# Mutating a nanobody against a *Bacteroides ovatus* DUF6377 protein

The target was a DUF6377 domain-containing protein from *Bacteroides ovatus*, and the sequence used may represent a single domain. The binder was a 119-residue nanobody.

Target sequence: MFEEVNQLDNFVLVGQQKLENKQYDSLSSMIHNLNSDFNRKSAFADFDRTFLSLFPTFVENFNSLLQPNDKFALENKDALNSTLRIFALIRLGITESEQISEILGYSVNTVYNYRVRTRNKAVDPANFEKNIRKIGL

Starting nanobody: QVQLVESGGGLVQAGGSLRLSCAASGSITNILFTGWYRQAPGKQRELVATIFSSGSIRYADSVKGRFTISRDNAKNTVYLQMNSLKPEDTAVYYCRHLLVGRFNLEDYWGQGTQVTVSS

A model of the two together, with the target as the first chain:
Amino acid sequence: MFEEVNQLDNFVLVGQQKLENKQYDSLSSMIHNLNSDFNRKSAFADFDRTFLSLFPTFVENFNSLLQPNDKFALENKDALNSTLRIFALIRLGITESEQISEILGYSVNTVYNYRVRTRNKAVDPANFEKNIRKIGL
Amino acid sequence: QVQLVESGGGLVQAGGSLRLSCAASGSITNILFTGWYRQAPGKQRELVATIFSSGSIRYADSVKGRFTISRDNAKNTVYLQMNSLKPEDTAVYYCRHLLVGRFNLEDYWGQGTQVTVSS
């Protein structure tokens, strides 16, 4: 179930940077905690903070791929919303809706619907998720 | 570092034409998309025309058939030919390149050029 998390070090970031082993272990631990029996609200806060510390421009770059009227405005800059968490996992190489559903505790239909609705807001819908994977550290 | 400079804006009567140019300083590589946007006073900025990395083109419905985006790679310049202009087309027009840079996405905007269409 978490074998995909252990493949983060194969993920080539924009440019020539890769995640360091310590950063990789931290992200893998946070994803594992999301899929446990623990309180998911607390686990989301830890994941969001860790992800945004590693990808501090993620929301800005995510919004650059969207049409002007469809950009996300976050109330808390240290927290992702449900849609942005789905795309954070996709940025990390976890792309199957069933896997994302198990990790986040959302239904598979919810994951699918958020992916489609967000893609339709993109400047380039056909390449949206491919372009998400190009967002750098 | 890339700088974008728009030109070709101005005052024109309804039904007239203008051609906007967007010249880029430096090398433009790894383009995700290039586009023209506009913002009228008190309105949100809107996408007008886009060239994708594939070379395919998309227009906003409000300008289809009247506006044409094109690119001259040799001159490192993107154009917007605007025909059959209406007072509703009055706005500041911005060009944009979104690139894949060395470390992250690089989002370049011009300073804008005013287009005013008198009735």

The site combined helical residues (Asn61, Ser64, Leu65, Lys130, Asn131 and Lys134) with loop residues around Pro68, Val123 and the C-terminus. Both chains are numbered sequentially, without an antibody numbering scheme. All structures and binding effects described here were predicted by computation, and none was measured experimentally. Each trial was built on, and compared with, the best design so far.

## Trial 1: R102N

R102N replaced a CDR3 arginine that only grazed target Gln16. The modelled interaction got weaker, and the mutation was dropped. Asn102 formed no lasting contact with the target, but the loss of so marginal a contact did not readily explain the result.

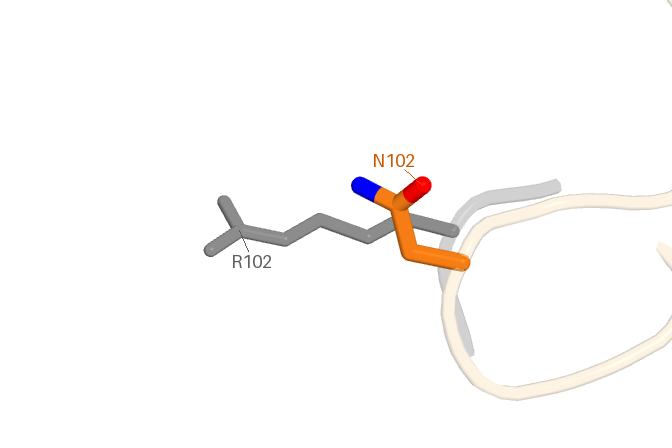
R102N, with the old side chain in gray and the new one in orange; target residues, blue in these close-ups, are too distant to be drawn here. These views use one predicted model apiece and draw its polar contacts as dashes; the text goes by what most predictions agree on, which may be fewer bonds.

## Trial 2: L98F

CDR3 Leu98 rested against target Ser64, and L98F gave it an aromatic ring. The modelled interface deteriorated sharply, and leucine was kept. The variant could not be placed reliably on the target, possibly because the larger, flatter side chain did not fit beside the helix.

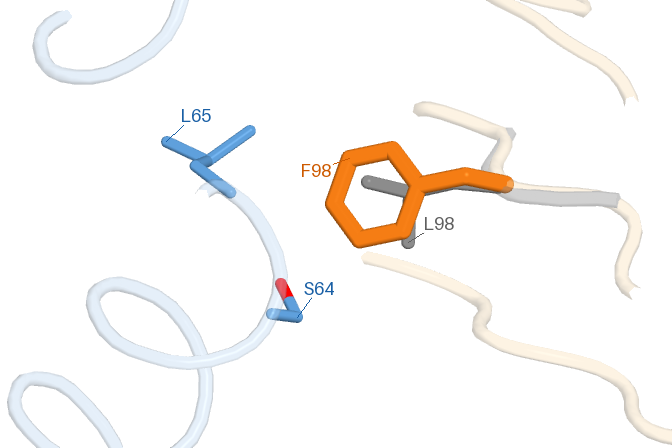
L98F near target Ser64 and Leu65, with the variant overlaid on the earlier pose.

## Trial 3: F33R+F52Y

F33R+F52Y altered two phenylalanines that lay against target Val123, one in CDR1 and one in CDR2, with Phe52 also touching Asp124. The pair was predicted to be very harmful and was discarded. No dependable binding arrangement emerged. Placing a charge or a hydroxyl against the nonpolar valine may have been costly, although the two effects could not be separated.

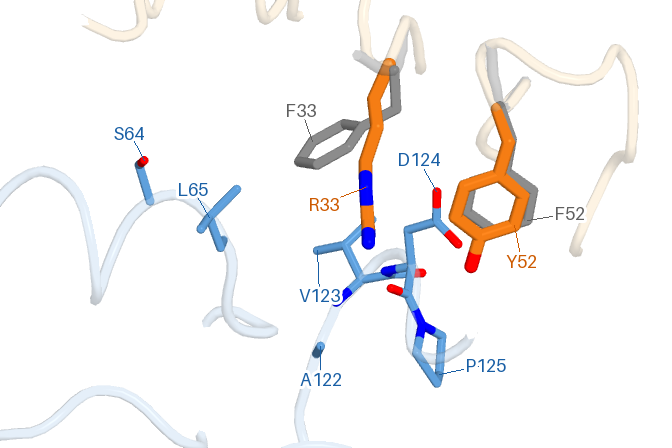
F33R+F52Y overlaid on the earlier pose, with target Ser64, Leu65 and Ala122 to Pro125.

## Trial 4: R102V

R102V put a small, branched hydrophobic residue in place of the arginine that brushed target Gln16. It was predicted to be harmless but offered no gain, so Arg102 stayed. Val102 had no persistent target contact. The positive charge therefore appeared dispensable, and it remained unclear why asparagine had fared worse.

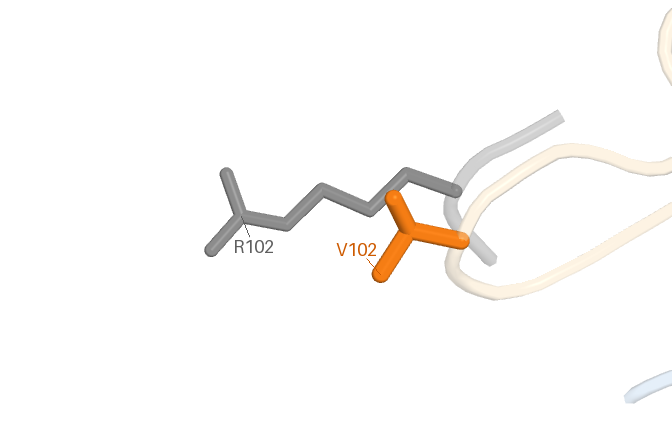
R102V, with no target residue near enough to be drawn.

## Trial 5: R96K+L105Y

R96K+L105Y changed two CDR3 residues. Arg96 hydrogen-bonded to the backbone of target Ser64, while Leu105 nestled among target Asn61, Leu65, Lys134 and Ile135. The modelled interaction became much weaker, and neither mutation was kept. The position of the nanobody became uncertain. Tyrosine may have overfilled the space occupied by leucine, but a contribution from Lys96 could not be excluded.

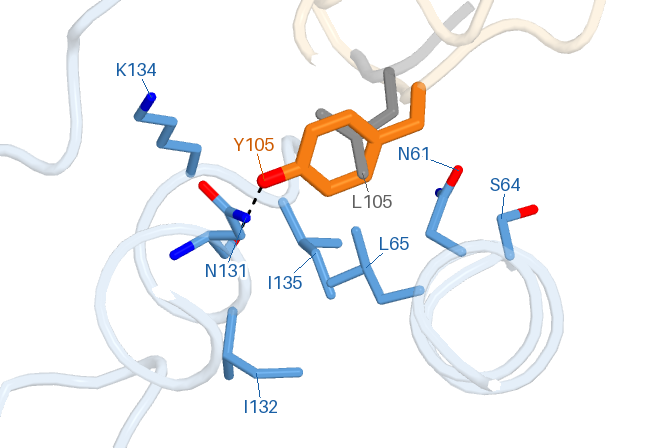
L105Y among target Asn61, Ser64, Leu65, Asn131, Ile132, Lys134 and Ile135.

## Trial 6: F52P+N104G

F52P+N104G shrank two contact residues. Phe52 covered target Val123 and Asp124, and CDR3 Asn104 hydrogen-bonded to target Thr57, Asn61 and the Gly136 backbone. The modelled interface improved, making this variant the best design so far.

Pro52 still touched Asp124, whereas Gly104 only skimmed Asn61 and Gly136. Elsewhere, binder Phe33 reached target Leu65, Thr50 met Val123, and Ser54 gained a backbone hydrogen bond with Asn127, although Leu105 lost contact with Lys134. The smaller residues may have let the nanobody settle differently, outweighing the lost hydrogen bonds. Neither mutation could be credited alone.

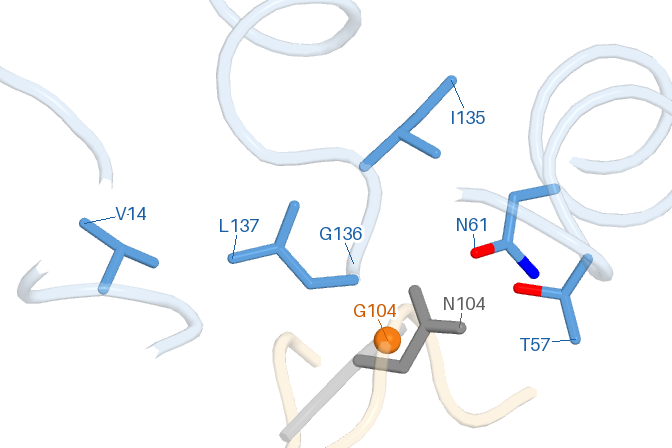
N104G beside target Val14, Thr57, Asn61, Ile135, Gly136 and Leu137.

## Trial 7: R58K+G104N

R58K+G104N replaced CDR2 Arg58, which lay against target Pro125, and restored asparagine where Gly104 lightly touched Asn61 and Gly136. This combination was predicted to be strongly harmful and was not retained. It gave no trustworthy model of the complex. Lysine lacks the flat guanidinium group that may have suited the proline ring, and asparagine may no longer have fitted the adjusted interface.

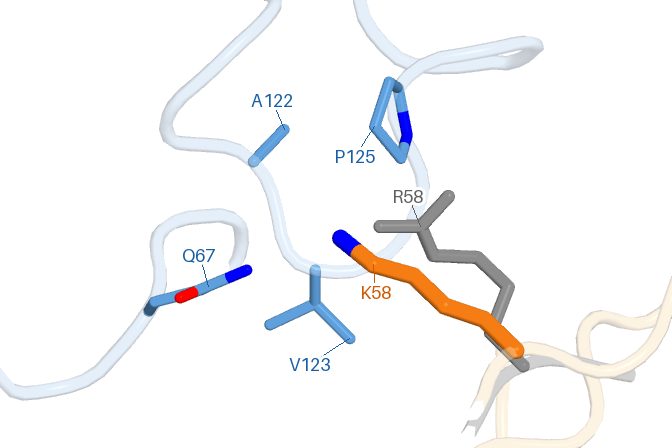
R58K near target Gln67, Ala122, Val123 and Pro125.

## Trial 8: R96W+L98V

Both residues changed by R96W+L98V engaged target Ser64, Arg96 through a hydrogen bond to its backbone and Leu98 through packing. A large deterioration of the modelled interface followed, and the pair was rejected. The binding geometry was left unresolved. Tryptophan could have crowded the helix, or the shorter valine could have left a gap.

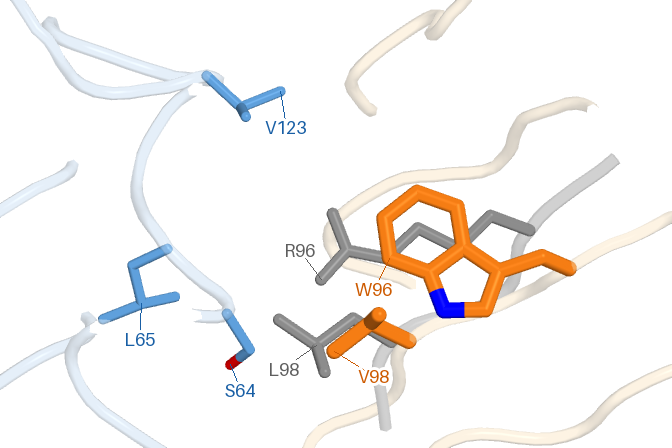
R96W+L98V with target Ser64, Leu65 and Val123.

## Trial 9: L32W+S54V

L32W+S54V enlarged CDR1 Leu32, which leaned on target Asn131, and replaced CDR2 Ser54, which had a backbone hydrogen bond with Asn127. The modelled interaction got far weaker, so both original residues stayed. No convincing placement was found. The indole may have been too bulky for the helix surface, or the branched valine may have disturbed the CDR2 turn.

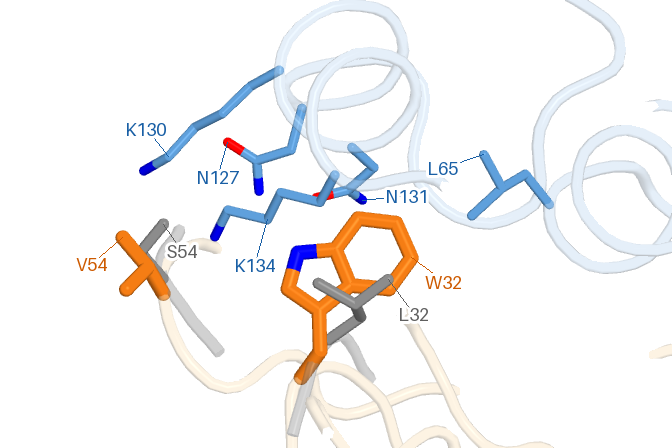
L32W+S54V overlaid on the earlier pose, with target Leu65, Asn127, Lys130, Asn131 and Lys134.

## Trial 10: L32Q+F103W

L32Q+F103W made the residue against target Asn131 polar and enlarged CDR3 Phe103, which at this stage had only glancing contact with target Thr57 and Leu137. The mutations were predicted to be highly harmful and were set aside. The complex could not be modelled with confidence. Glutamine may have packed less well than leucine, though the added bulk of Trp103 was another possible cause.

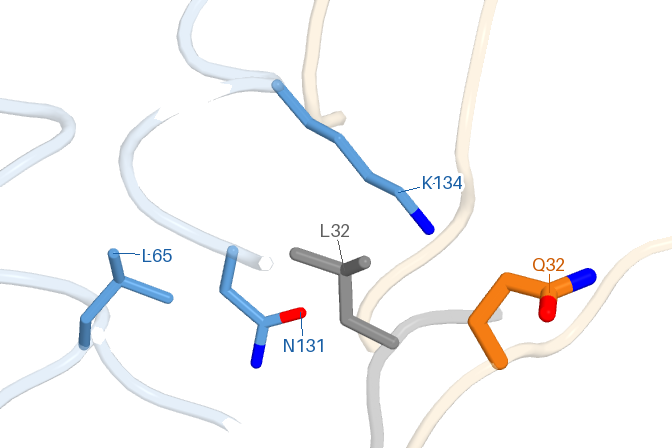
L32Q near target Leu65, Asn131 and Lys134, with the variant overlaid on the earlier pose.

## Trial 11: L32M

L32M exchanged the leucine against target Asn131 for another hydrophobic residue of similar size. The modelled interface deteriorated severely, and Leu32 was retained. Methionine gave no reliable binding orientation. Because this mutation stood alone, it suggested that hydrophobicity was insufficient here and that leucine's compact, branched shape mattered, either for packing or for the conformation of CDR1.

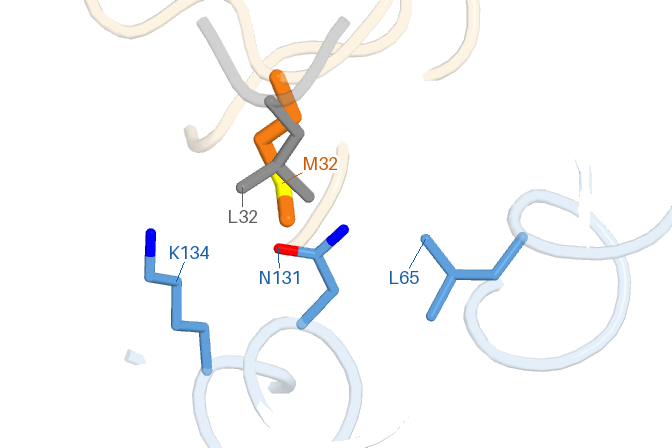
L32M beside target Leu65, Asn131 and Lys134.

## Trial 12: G104R+L105Q

G104R+L105Q introduced polar side chains at adjacent CDR3 positions. Gly104 sat loosely by target Asn61 and Gly136, while Leu105 contacted Asn61, Leu65 and Ile135 and had a backbone hydrogen bond with Asn61. The modelled interaction got weaker, and the pair was not carried forward.

Arg104 found no steady partner. Gln105 hydrogen-bonded to target Ser64 and the Asn61 backbone, and binder Phe103 gained a main-chain hydrogen bond with Leu137, but the packing of residue 105 against Leu65 and Ile135 disappeared. The new polar contacts probably failed to repay that hydrophobic loss, although Arg104 may also have contributed.

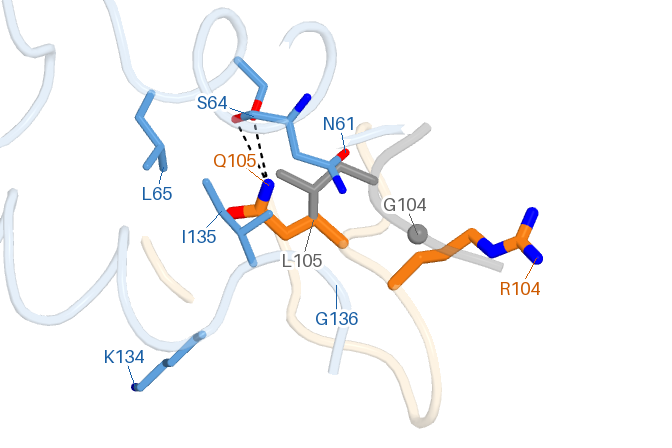
G104R+L105Q with target Asn61, Ser64, Leu65, Lys134, Ile135 and Gly136.

## Trial 13: R58A+L98P

R58A+L98P truncated the arginine against target Pro125 and put proline in place of the leucine against Ser64. The predicted effect was very harmful, and the best design so far was unchanged. The variant had no well-defined position on the target. Both mutations removed packing surface, and proline may also have distorted the backbone at the base of CDR3.

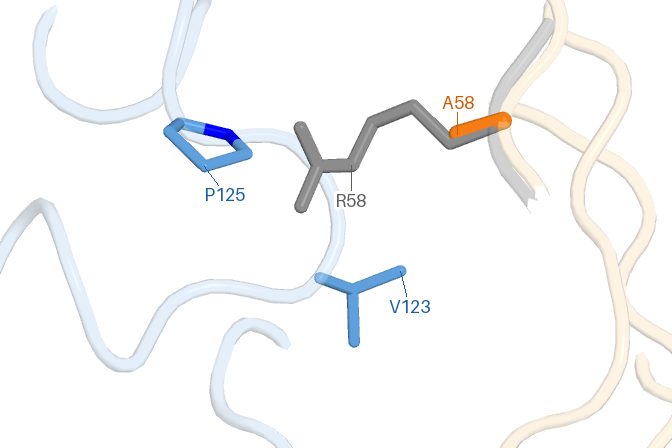
R58A near target Val123 and Pro125, with the variant overlaid on the earlier pose.

## Trial 14: L32N+R96P

L32N+R96P replaced the leucine on target Asn131 and the arginine bonded to the Ser64 backbone. The modelled interaction weakened greatly, and both mutations were dropped. No credible complex was obtained. This matched the other replacements of Leu32, but a proline in the strand leading into CDR3 could also have been disruptive.

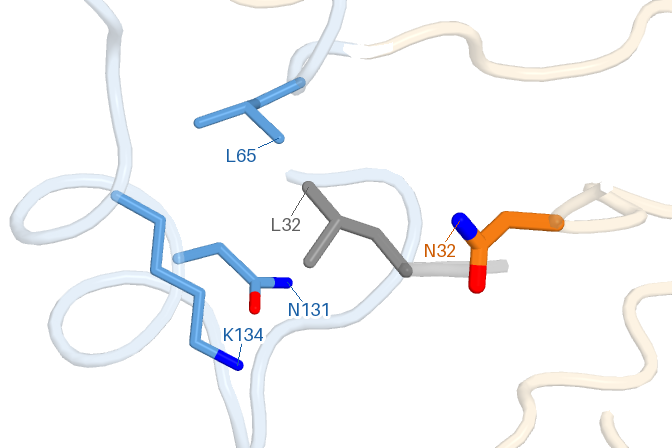
L32N overlaid on the earlier pose, with target Leu65, Asn131 and Lys134.

## Trial 15: S53E

S53E added a negative charge at a CDR2 position that had no stable target contact. The mutation was predicted to be helpful and became part of the best design so far. Glu53 formed no stable contact either, so direct interactions did not explain the gain. Longer-range attraction to target Lys130 and Lys134 was one possibility.

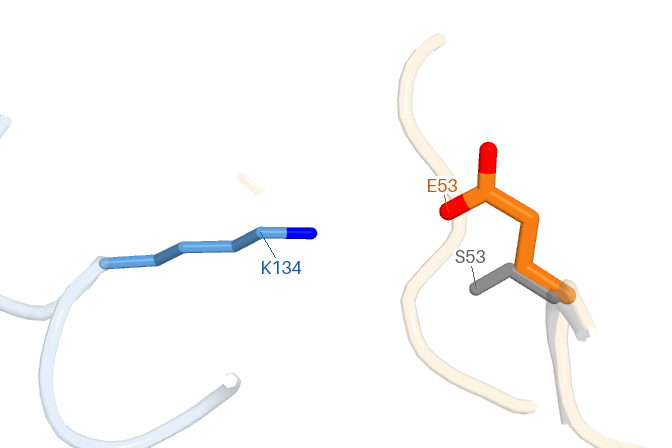
S53E with target Lys134.

## Trial 16: R96G

R96G removed the side chain that hydrogen-bonded to the backbone of target Ser64. The modelled interface was essentially unchanged, and Arg96 was kept. Gly96 made no steady contact, but binder Leu47 reached target Gln67, Leu98 reached Leu65, and Thr50 hydrogen-bonded to the Val123 backbone. These gains may have offset the loss. The arginine's bond thus appeared dispensable, so its removal alone was unlikely to explain trials 5, 8 and 14.

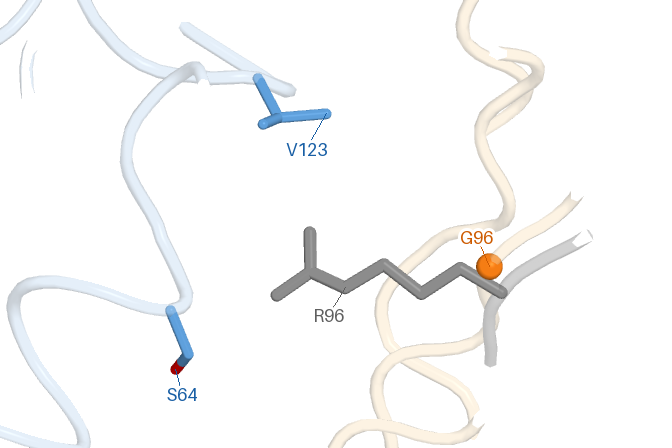
R96G near target Ser64 and Val123.

## Trial 17: P52N+V100A

P52N+V100A placed an amide where Pro52 touched target Asp124 and shortened CDR3 Val100, which rested on Lys134. The modelled interaction got stronger, and both mutations were adopted.

Asn52 kept the packing against Asp124 and added a hydrogen bond to it, while Ala100 retained only slight contact with Lys134. Binder Glu53 now formed a salt bridge with target Lys130 and Leu105 regained Lys134, although the Ser54 bond to Asn127 was lost. Better polar pairing along CDR2 and extra room near Lys134 were both plausible causes, and the trial did not distinguish them.

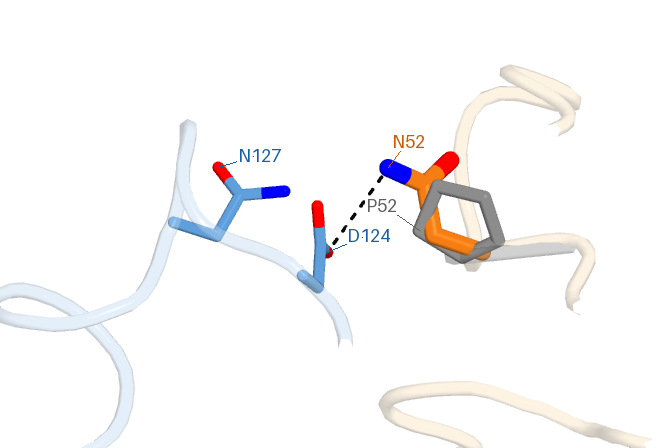
P52N beside target Asp124 and Asn127.

## The final design and what the target favors

The best design overall came from trial 17 and differed from the start by F52N+S53E+V100A+N104G. Its modelled interaction was far stronger than that of the starting nanobody, and its interface was predicted with confidence.

Final nanobody: QVQLVESGGGLVQAGGSLRLSCAASGSITNILFTGWYRQAPGKQRELVATINESGSIRYADSVKGRFTISRDNAKNTVYLQMNSLKPEDTAVYYCRHLLAGRFGLEDYWGQGTQVTVSS

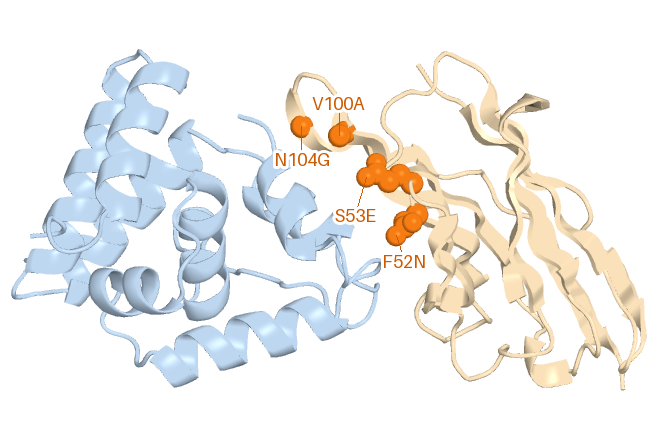
The final complex, with the target in pale blue, the binder in pale orange and the side chains that differ from the start as orange spheres.

The predictions favored closely fitting hydrophobic side chains against the target's helices. Binder Leu32 lay on Asn131 and Lys134, Leu98 on Ser64, and Leu105 among Asn61, Leu65, Lys134 and Ile135. Single mutations supported leucine at positions 32 and 98, whereas the evidence at 105 came from pairs. Binder Phe33, Leu47 and Thr50 surrounded target Val123, and Tyr37 met Pro68, although only Phe33 among these was ever mutated.

Along CDR2, the preferred design had complementary polar groups: an amide at position 52 for target Asp124, an acid at 53 for Lys130, and an arginine at 58 that bonded to the Val123 backbone and lay against Pro125. Small residues at 100 and 104 accompanied predicted gains, though neither was tested alone. Arg96 and Arg102 each tolerated one particular replacement.

The predictions argued against changing the size or shape of the interface leucines, even conservatively. Paired mutations also cautioned against putting a charge at position 33, replacing Arg58, introducing proline at the base of CDR3, or trading the hydrophobic packing of Leu105 for additional hydrogen bonds.